The target is a translation initiation factor Sui1 domain protein from Gemella, with the sequence: MNWFEITLIDGNRGLINLNNIVDIWKGLNDEYATISQVNGEEIEVPASEYDRLKRALDIKGYVLGGF

The starting antibody Fv, numbered sequentially along each chain, is: VH: EVQLVQSGAEVKKPGDSLKISCKGSGYNITGYRIGWVRQKPGKGLEWMGIIFPRVSFARYSPSSLGQVSISVDKSISTAYLQWSSLKASDTAMYYCARDIPGEKRNNMGLEFDYWGQGTLVTVSS VL: QSVLTQPPSVSAAPGQKVTISCSGSNSNIGRYYVSWYQQLPETAPKLLIYEDSIRSSGIPDRFSGSKSGTSATLGITGLQTGDEADYYCGTWDRSTRAGVFGTGTKVTVL

The two are predicted to dock like this:
């Protein structure tokens, strides 16, 4: 339900819990984004995965790093 | 109407503790971040930190890390800025501000669309 | 560079144009959206421009923003006495993972 399958920078697939995301750091021209989590762990993903993740969060009504 | 209402002015001595507040109203606080901005007398704006209230997670500027604590009480829509031991150099106007990086949350840009009225903190011996 | 540098002051006669530069680096302006704020005397700042060039609600079109490389620019045309204020750019900085404001520019209407 709150789990999202994501492709990591190395091509491996993993699961991330959308509720654990603090914020996502992606510069306007960056090829990769960094997902920061509440436990301090960071995950690097391709920009295409950032776009896909952002759409999934918008559909579920989540606000990245917000209330 | 969106409002951020801050606690009143404070006159303190070095070594005192202090907790100032910023209460939001007129919007759903779960959709926005709250930042704290300091302005020392005659100086410019200084970003201090921001809190992500949904996860109760705060980020701090390098100069603020370890010097202040940012927290939130979601049940009363209130963010806090807290010192355990004030210094004379903490004399400043302190603003809270609502951060909205565009309606679609495109990036983590600095986009403070609503600001509190400010809390003047004076620390002198 | 974790500092956004602005000129300390600019001035012009009513009706004229001023521009305010904001110089940063690839860790901030070159990487993230820039916003601009107006601080009238004795008041809290107000958002003018976000996402480099988009005017906030209620901001007249004589205020404009642009960005090239690691520099951002605020333009004010048709300068009015009510525009006398301090102006700040702001953005994220990747290296510190923190927000950063510019050094501020005082606009004086002659």
């Amino acid at each position: 339900m709150n789990w999202f399958e994501i492709t990591l920078i190395d091509g491996n697939r993993g699961l991330i819990n959308l509720n654990n995301i603090v914020d996502i750091w992606k510069g306007l021209n960056d090829e990769y984004a960094t997902i920061s989590q509440v436990n301090g762990e960071e995950i690097e993903v391709p920009a295409s995965e950032y776009d896909r993740l952002k759409r999934a969060l918008d559909i579920k009504g989540y606000v990245l790093g917000g209330f | 109407e969106v409002q951020l209402v801050q606690s009143g002015a404070e006159v303190k001595k070095p070594g005192d503790s202090l907790k100032i507040s910023c209460k939001g109203s007129g919007y759903n606080i779960t959709g926005y971040r709250i930042g704290w901005v300091r302005q020392k007398p005659g100086k410019g704006l200084e970003w201090m930190g921001i809190i992500f209230p949904r996860v109760s997670f705060a980020r701090y500027s390098p100069s603020s890390l370890g010097q202040v604590s940012i927290s939130v009480d979601k049940s009363i829509s209130t963010a806090y800025l807290q010192w355990s031991s004030l210094k004379a150099s903490d004399t400043a106007m302190y603003y809270c501000a609502r951060d909205i990086p565009g309606e679609k949350r495109n990036n983590m840009g600095l986009e403070f669309d609503y600001w509190g009225q400010g809390t003047l903190v004076t620390v002198s011996s | 560079q974790s500092v956004l540098t602005q000129p300390p002051s600019v001035s012009a006669a009513p009706g004229q144009k001023v521009t305010i530069s904001c110089s940063g680096s690839n860790s901030n302006i070159g990487r993230y959206y820039v916003s601009w704020y107006q601080q009238l005397p004795e008041t809290a700042p107000k958002l003018l421009i976000y996402e480099d060039s988009i005017r906030s609600s209620g901001i007249p079109d004589r205020f404009s923003g642009s960005k090239s490389g690691t520099s951002a620019t605020l333009g004010i045309t048709g300068l009015q006495t009510g525009d006398e204020a301090d102006y700040y750019c702001g953005t994220w900085d990747r290296s510190t993972r923190a927000g950063v404001f510019g050094t501020g520019t005082k606009v004086t209407v002659l």

All structures and effects on binding described here are computational predictions, and none is a measurement.

When heavy-chain T30I/R54L is applied to the starting design, the first parent, contact with the target is predicted to weaken. Heavy-chain R54, in CDR-H2, hydrogen-bonds to target N19 and rests against Y62, whereas T30 in CDR-H1 has no stable partner. Leucine cannot supply that side-chain hydrogen bond, a plausible cost, but the candidate cannot be placed reliably and the two effects are not separable.

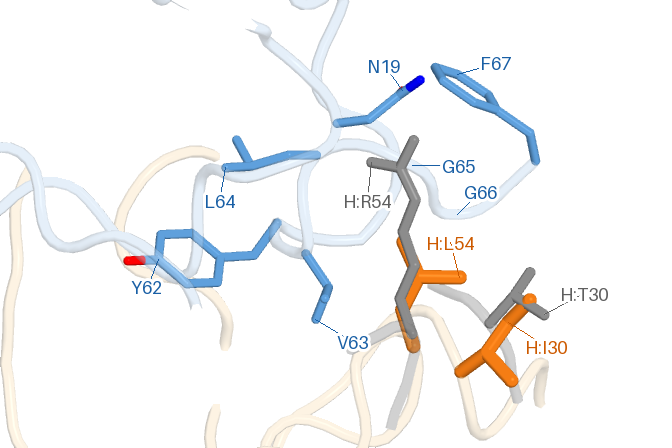
Heavy-chain T30I/R54L near target N19, Y62 and V63, with old side chains in gray, new ones in orange and target residues in blue. These views use one predicted model apiece and draw its polar contacts as dashes; a bond that most other predictions lack is treated as absent in the text.

The heavy-chain R33S/V55L mutant is expected to bind less avidly than the parent. R33, in CDR-H1, makes no persistent contact, while V55 in CDR-H2 lies against target V38. The longer leucine may fit this small hydrophobic contact poorly, although no dependable model of the complex emerges to confirm it.

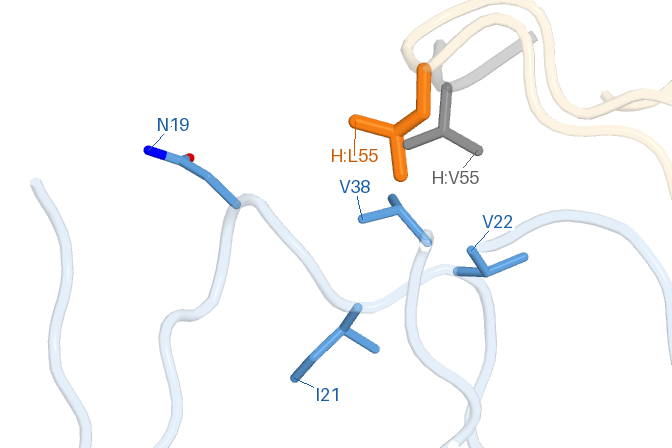
Heavy-chain V55L with target N19, I21, V22 and V38.

Heavy-chain R54V with light-chain Y33V is computed to be a strongly affinity-reducing change. The replacements remove the arginine that reaches target N19 and Y62, and the CDR-L1 ring that covers target L28. Valine is probably too short for either role, but the candidate's binding geometry is uncertain and the loss cannot be apportioned.

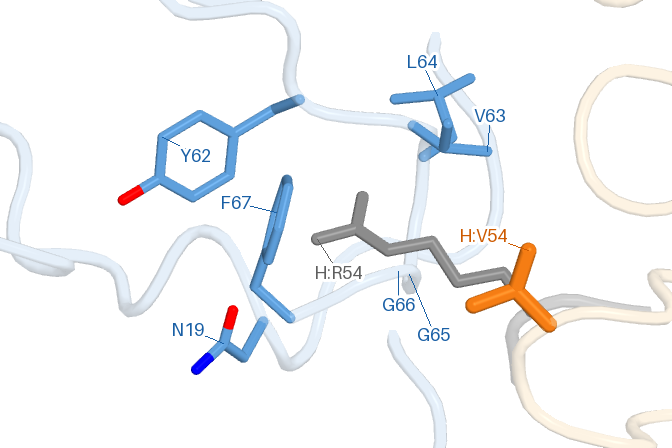
Heavy-chain R54V with target N19 and the stretch from Y62 to F67.

With heavy-chain N107I, predicted binding persists essentially unchanged, and the parent is retained. This CDR-H3 asparagine only grazes target K26, L28 and Y50, and isoleucine merely brushes Y50. In this arrangement the position seems too peripheral for its polarity to matter.

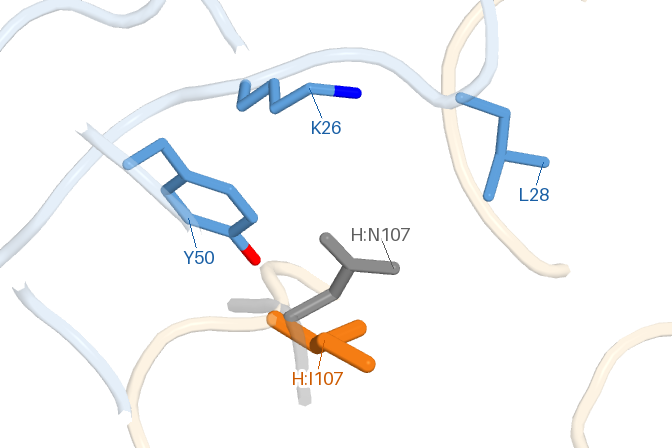
Heavy-chain N107I beside target K26, L28 and Y50.

The heavy-chain R33Q/F52Y mutant is predicted to bind more avidly than the parent, and takes its place. The binder shifts on the target, and heavy-chain Q33 meets target G65, where arginine had no lasting contact. In CDR-H2, Y52 keeps the phenylalanine's packing against target V22 and D23, reaches G65 and adds a hydrogen bond to D23. A ring bearing a hydroxyl suits a site where a carboxylate adjoins a hydrophobic residue, though either replacement could account for the gain.

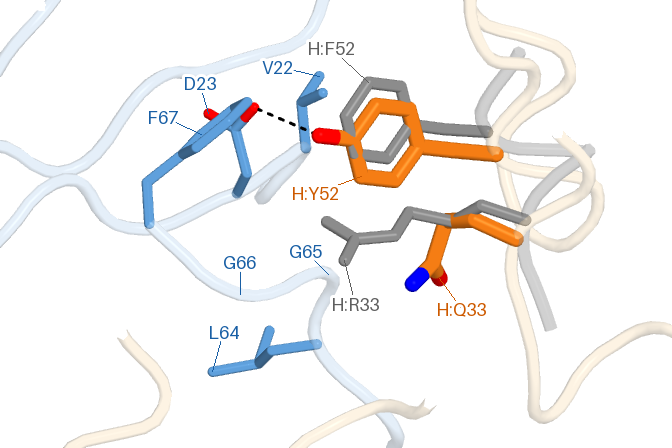
Heavy-chain R33Q/F52Y with target V22, D23 and G65.

Heavy-chain N106H with light-chain Y32K is modelled as an affinity-reducing change. N106, in CDR-H3, skims target K26 and Y50, and histidine holds no consistent contact. In CDR-L1, tyrosine against target G27 gives way to lysine against W25. A flexible, charged side chain may cover this surface less well than a flat ring, but its contribution is not isolated.

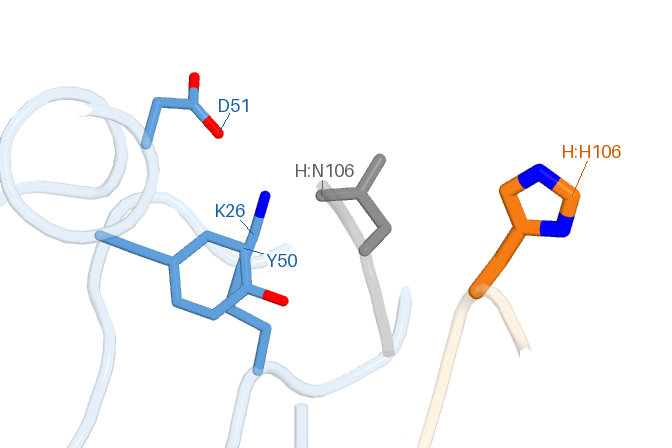
Heavy-chain N106H near target K26, Y50 and D51.

When heavy-chain R54S/E103Y is introduced, the interaction is expected to weaken. In the parent, heavy-chain R54 bonds to the backbone of target I21 and leans on Y62; serine, in a shifted complex, bonds to the G65 backbone instead. In CDR-H3, Y103 retains the glutamate's marginal contacts with target K54 and D58 and adds equally faint ones with Y62 and V63. These may be too tenuous to offset the loss of arginine.

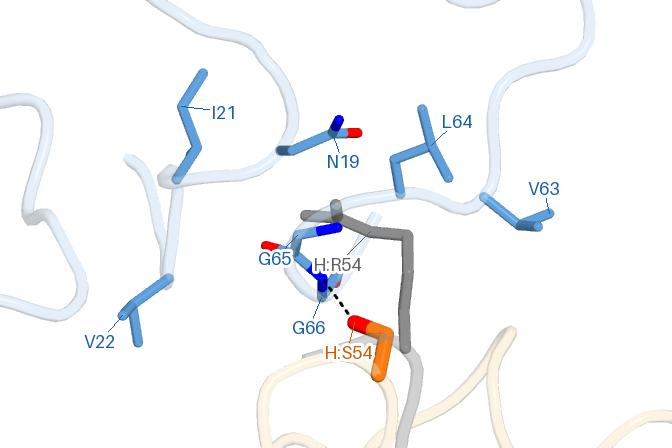
Heavy-chain R54S with target N19, I21 and G65.

The heavy-chain K104I mutant is computed to bind more tightly, and becomes the parent. Lysine at this CDR-H3 position scarcely reaches target K54. With isoleucine the binder repositions, setting the side chain among target I21, L57 and Y62 while its backbone pairs with those of V63 and G65. Neighbouring heavy-chain E103 also gains packing and hydrogen bonds with target V63. The likely explanation is that a hydrophobic patch, inhospitable to a charged lysine, now anchors the loop where main-chain bonds can form.

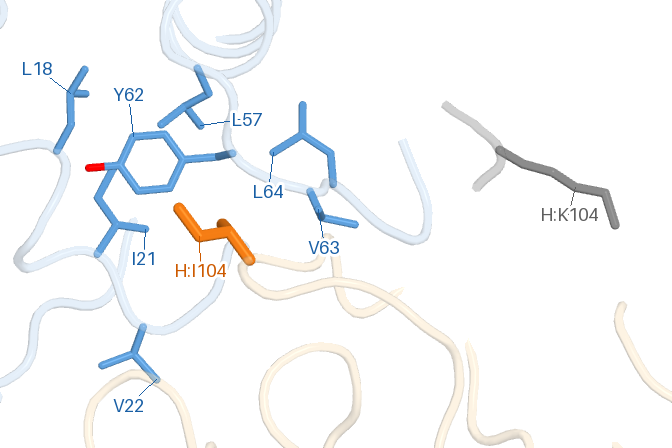
Heavy-chain K104I among target I21, L57, Y62 and V63, with the old binder superposed on the new pose.

Heavy-chain Y52G/R59E is predicted to reduce affinity sharply. Both parental CDR-H2 residues engage target D23, Y52 through a hydrogen bond and R59 through a salt bridge; the arginine also lies against target W25 and bonds to S36. The candidate has no trustworthy placement, but glycine removes the ring altogether, and glutamate would bring a negative charge toward the aspartate.

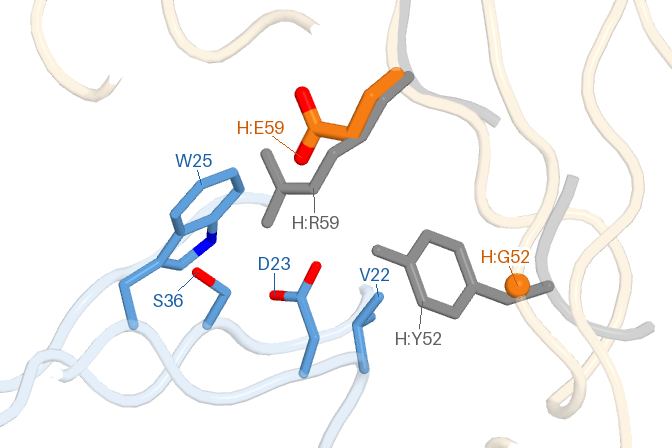
Heavy-chain Y52G/R59E laid onto the parent's pose, with target V22, D23, W25 and S36.

When heavy-chain R105I/N107I is applied, modelled binding strengthens, and both CDR-H3 replacements are carried forward. Heavy-chain I105 preserves the arginine's main-chain bond with target I24 and its contact with G65. Heavy-chain I107 likewise keeps a main-chain bond with target I24 and packing against D23 and W25, but gives up a hydrogen bond to D23. The contacts alone do not explain the gain; β-branched residues may favor the extended conformation that pairs with the target strand. N107I was neutral before the binder shifted, so that earlier result cannot settle which replacement matters here.

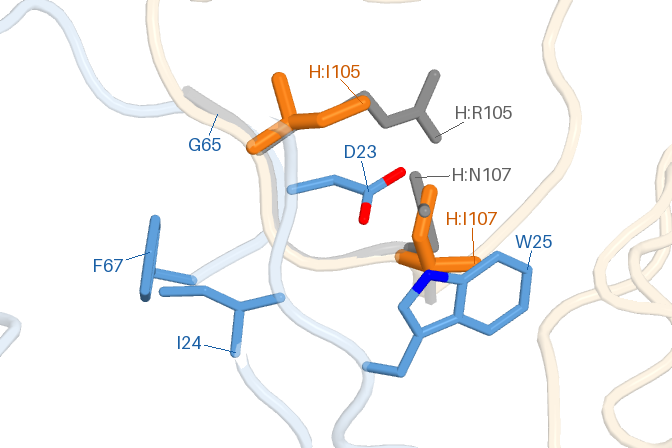
Heavy-chain R105I/N107I with target D23, I24, W25 and G65.

The light-chain Y32I mutant is expected to bind far less avidly than the parent. Tyrosine spans target W25 and G27, whereas isoleucine only brushes W25. The binder moves, and heavy-chain R54 loses its bond to the target N19 backbone, while heavy-chain R59 loses its packing against target W25. Heavy-chain E103 forfeits its main-chain pairing with target V63 and approaches the like charge of D58. The ring therefore appears to help orient the whole Fv.

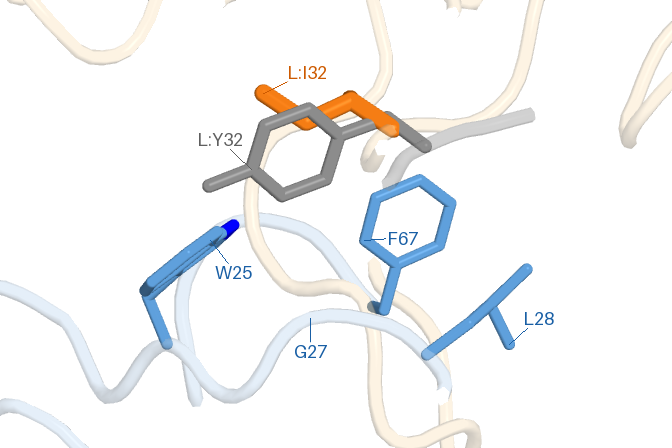
Light-chain Y32I with target W25, G27, L28 and F67.

Heavy-chain N106W is computed to be an affinity-reducing change. Asparagine now hydrogen-bonds to target Y50 and the backbones of K26 and G66, pairs its main chain with G65 and contacts F67. Tryptophan instead lies against target I24, Y50, K54 and L57 without those bonds, and target G27 exchanges contact with heavy-chain M108 for light-chain R31. Added hydrophobic bulk seems a poor substitute for a compact polar network.

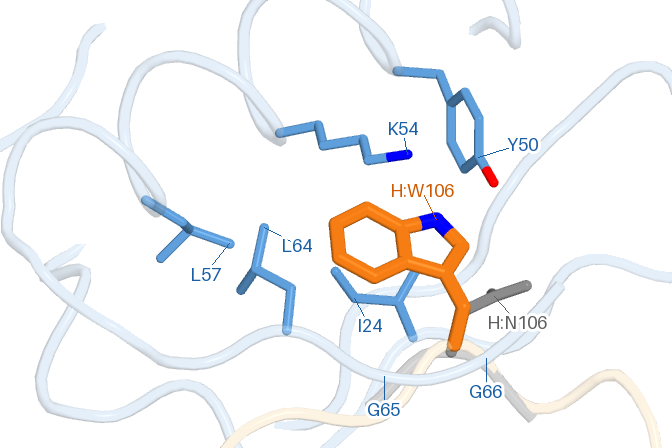
Heavy-chain N106W among target I24, Y50, K54, L57 and G66.

When heavy-chain R59N is combined with light-chain Y33S, binding is predicted to weaken greatly. Asparagine lacks the charge and reach with which arginine engages target D23, W25 and S36, and serine offers little of the surface that tyrosine presents to target L28. Either loss could matter, and the candidate's orientation remains unresolved.

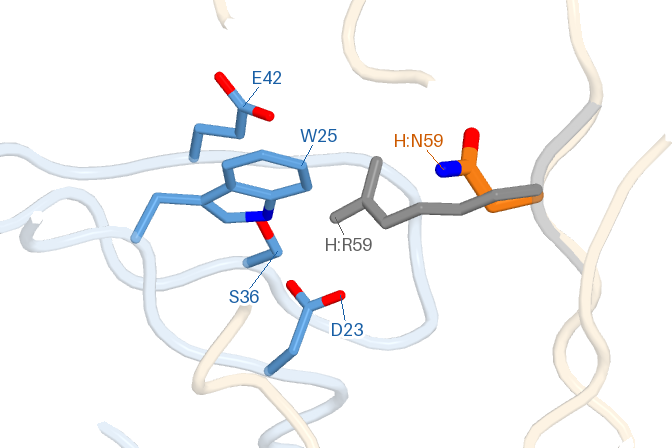
Heavy-chain R59N laid onto the parent's pose, with target D23, W25, S36 and E42.

The heavy-chain R59I mutant is expected to bind much less avidly than the parent. Isoleucine makes no sustained contact, so the salt bridge to target D23, the packing against W25 and the bond to S36 all disappear. Heavy-chain N106 also loses its packing against target K26. This single replacement isolates the importance of the arginine, and suggests that its removal contributed to both earlier losses involving this position.

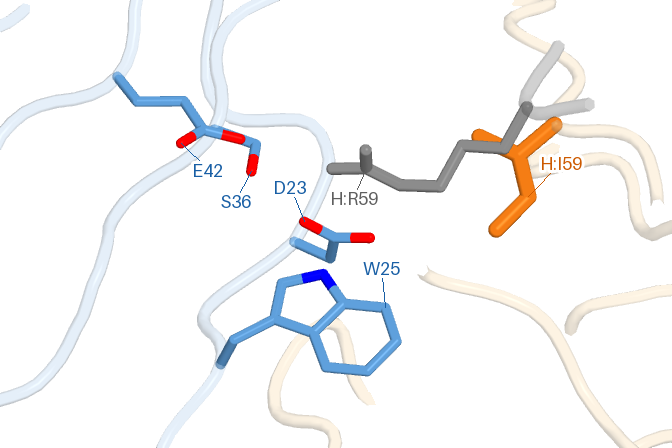
Heavy-chain R59I with target D23, W25, S36 and E42.

Heavy-chain P101S is modelled as lowering affinity. Proline and serine alike make only glancing contact with target G65, but the effects spread along CDR-H3. Heavy-chain E103 loses a bond to the target V63 backbone, and heavy-chain I104 and I105 lose, respectively, main-chain pairing and packing with target G65. Light-chain R31 gains contact with target G27. Proline probably acts indirectly, by restricting the shape of the loop.

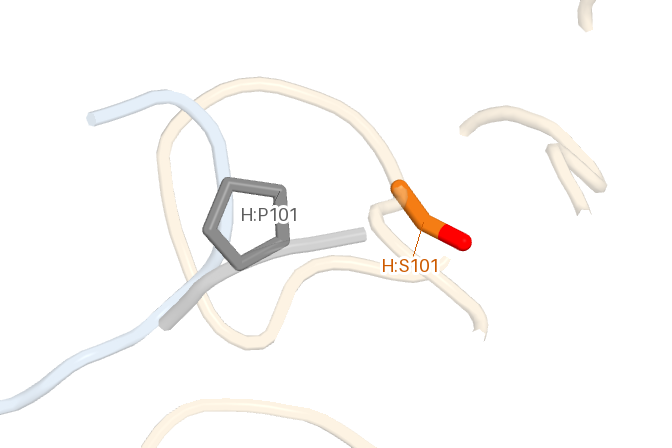
Heavy-chain P101S, with the old binder superposed on the new pose and no target residue near enough to draw.

When heavy-chain I104L/I107T is applied, contact with the target is predicted to weaken. Heavy-chain L104 still touches target L57, but trades I21 and Y62 for I24 and L64, and pairs with the I24 backbone instead of V63 and G65. Heavy-chain T107 moves from target D23, I24 and W25 to K26 and G27, while heavy-chain E103 releases target V63. The loop appears to slip out of register, though neither replacement can be blamed alone.

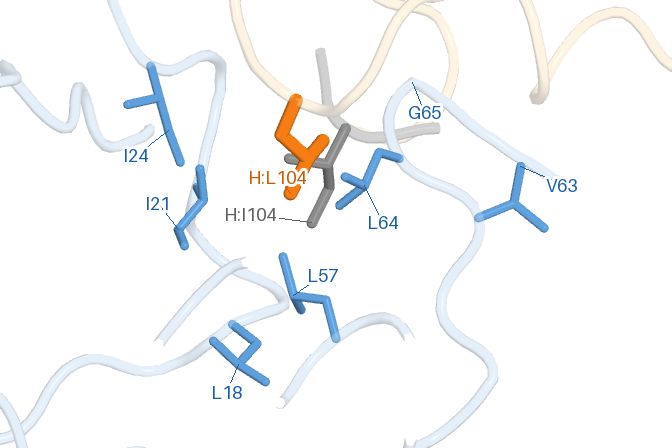
Heavy-chain I104L with target I21, I24, L57 and L64.

The best design overall carries heavy-chain R33Q/F52Y/K104I/R105I/N107I. Its interface is modelled with confidence, and it is predicted to bind far better than the starting Fv.

Its sequence is: VH: EVQLVQSGAEVKKPGDSLKISCKGSGYNITGYQIGWVRQKPGKGLEWMGIIYPRVSFARYSPSSLGQVSISVDKSISTAYLQWSSLKASDTAMYYCARDIPGEIINIMGLEFDYWGQGTLVTVSS VL: QSVLTQPPSVSAAPGQKVTISCSGSNSNIGRYYVSWYQQLPETAPKLLIYEDSIRSSGIPDRFSGSKSGTSATLGITGLQTGDEADYYCGTWDRSTRAGVFGTGTKVTVL

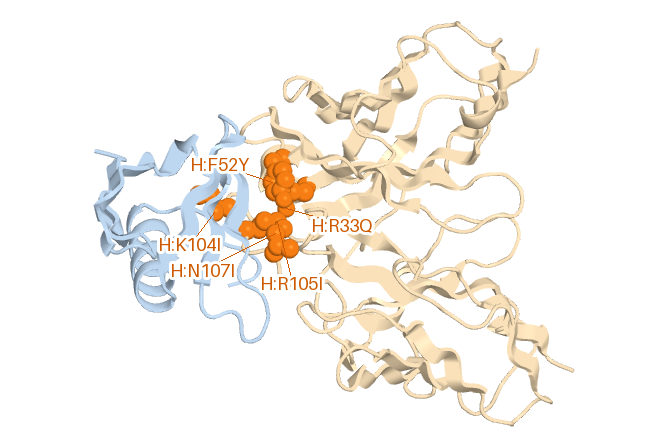
The whole final complex, with the target in pale blue, the binder in pale orange and side chains that differ from the start as orange spheres.

The predictions favor a binder whose CDR-H3 pairs its backbone with both the target strand at I24 and the target loop at V63 and G65. Heavy-chain position 104 is best served, among the residues tried, by isoleucine against target I21, L57 and Y62. Isoleucines at heavy-chain 105 and 107 are favored as a pair, flanking a small, hydrogen-bonding asparagine at 106, with proline at 101 apparently holding the loop in shape.

Around target D23, the preference is for a long, positive arginine at heavy-chain 59 and a hydrogen-bonding tyrosine at 52, the latter supported only together with glutamine at 33. Light-chain position 32 favors an aromatic ring across target W25 and G27. Heavy-chain R54 and light-chain Y33 also seem worth keeping, although each is replaced only in combination. The predictions disfavor removing the positive charge beside target D23, trimming the interfacial tyrosines, placing bulk at heavy-chain 106, and making even conservative replacements that disturb the register of CDR-H3.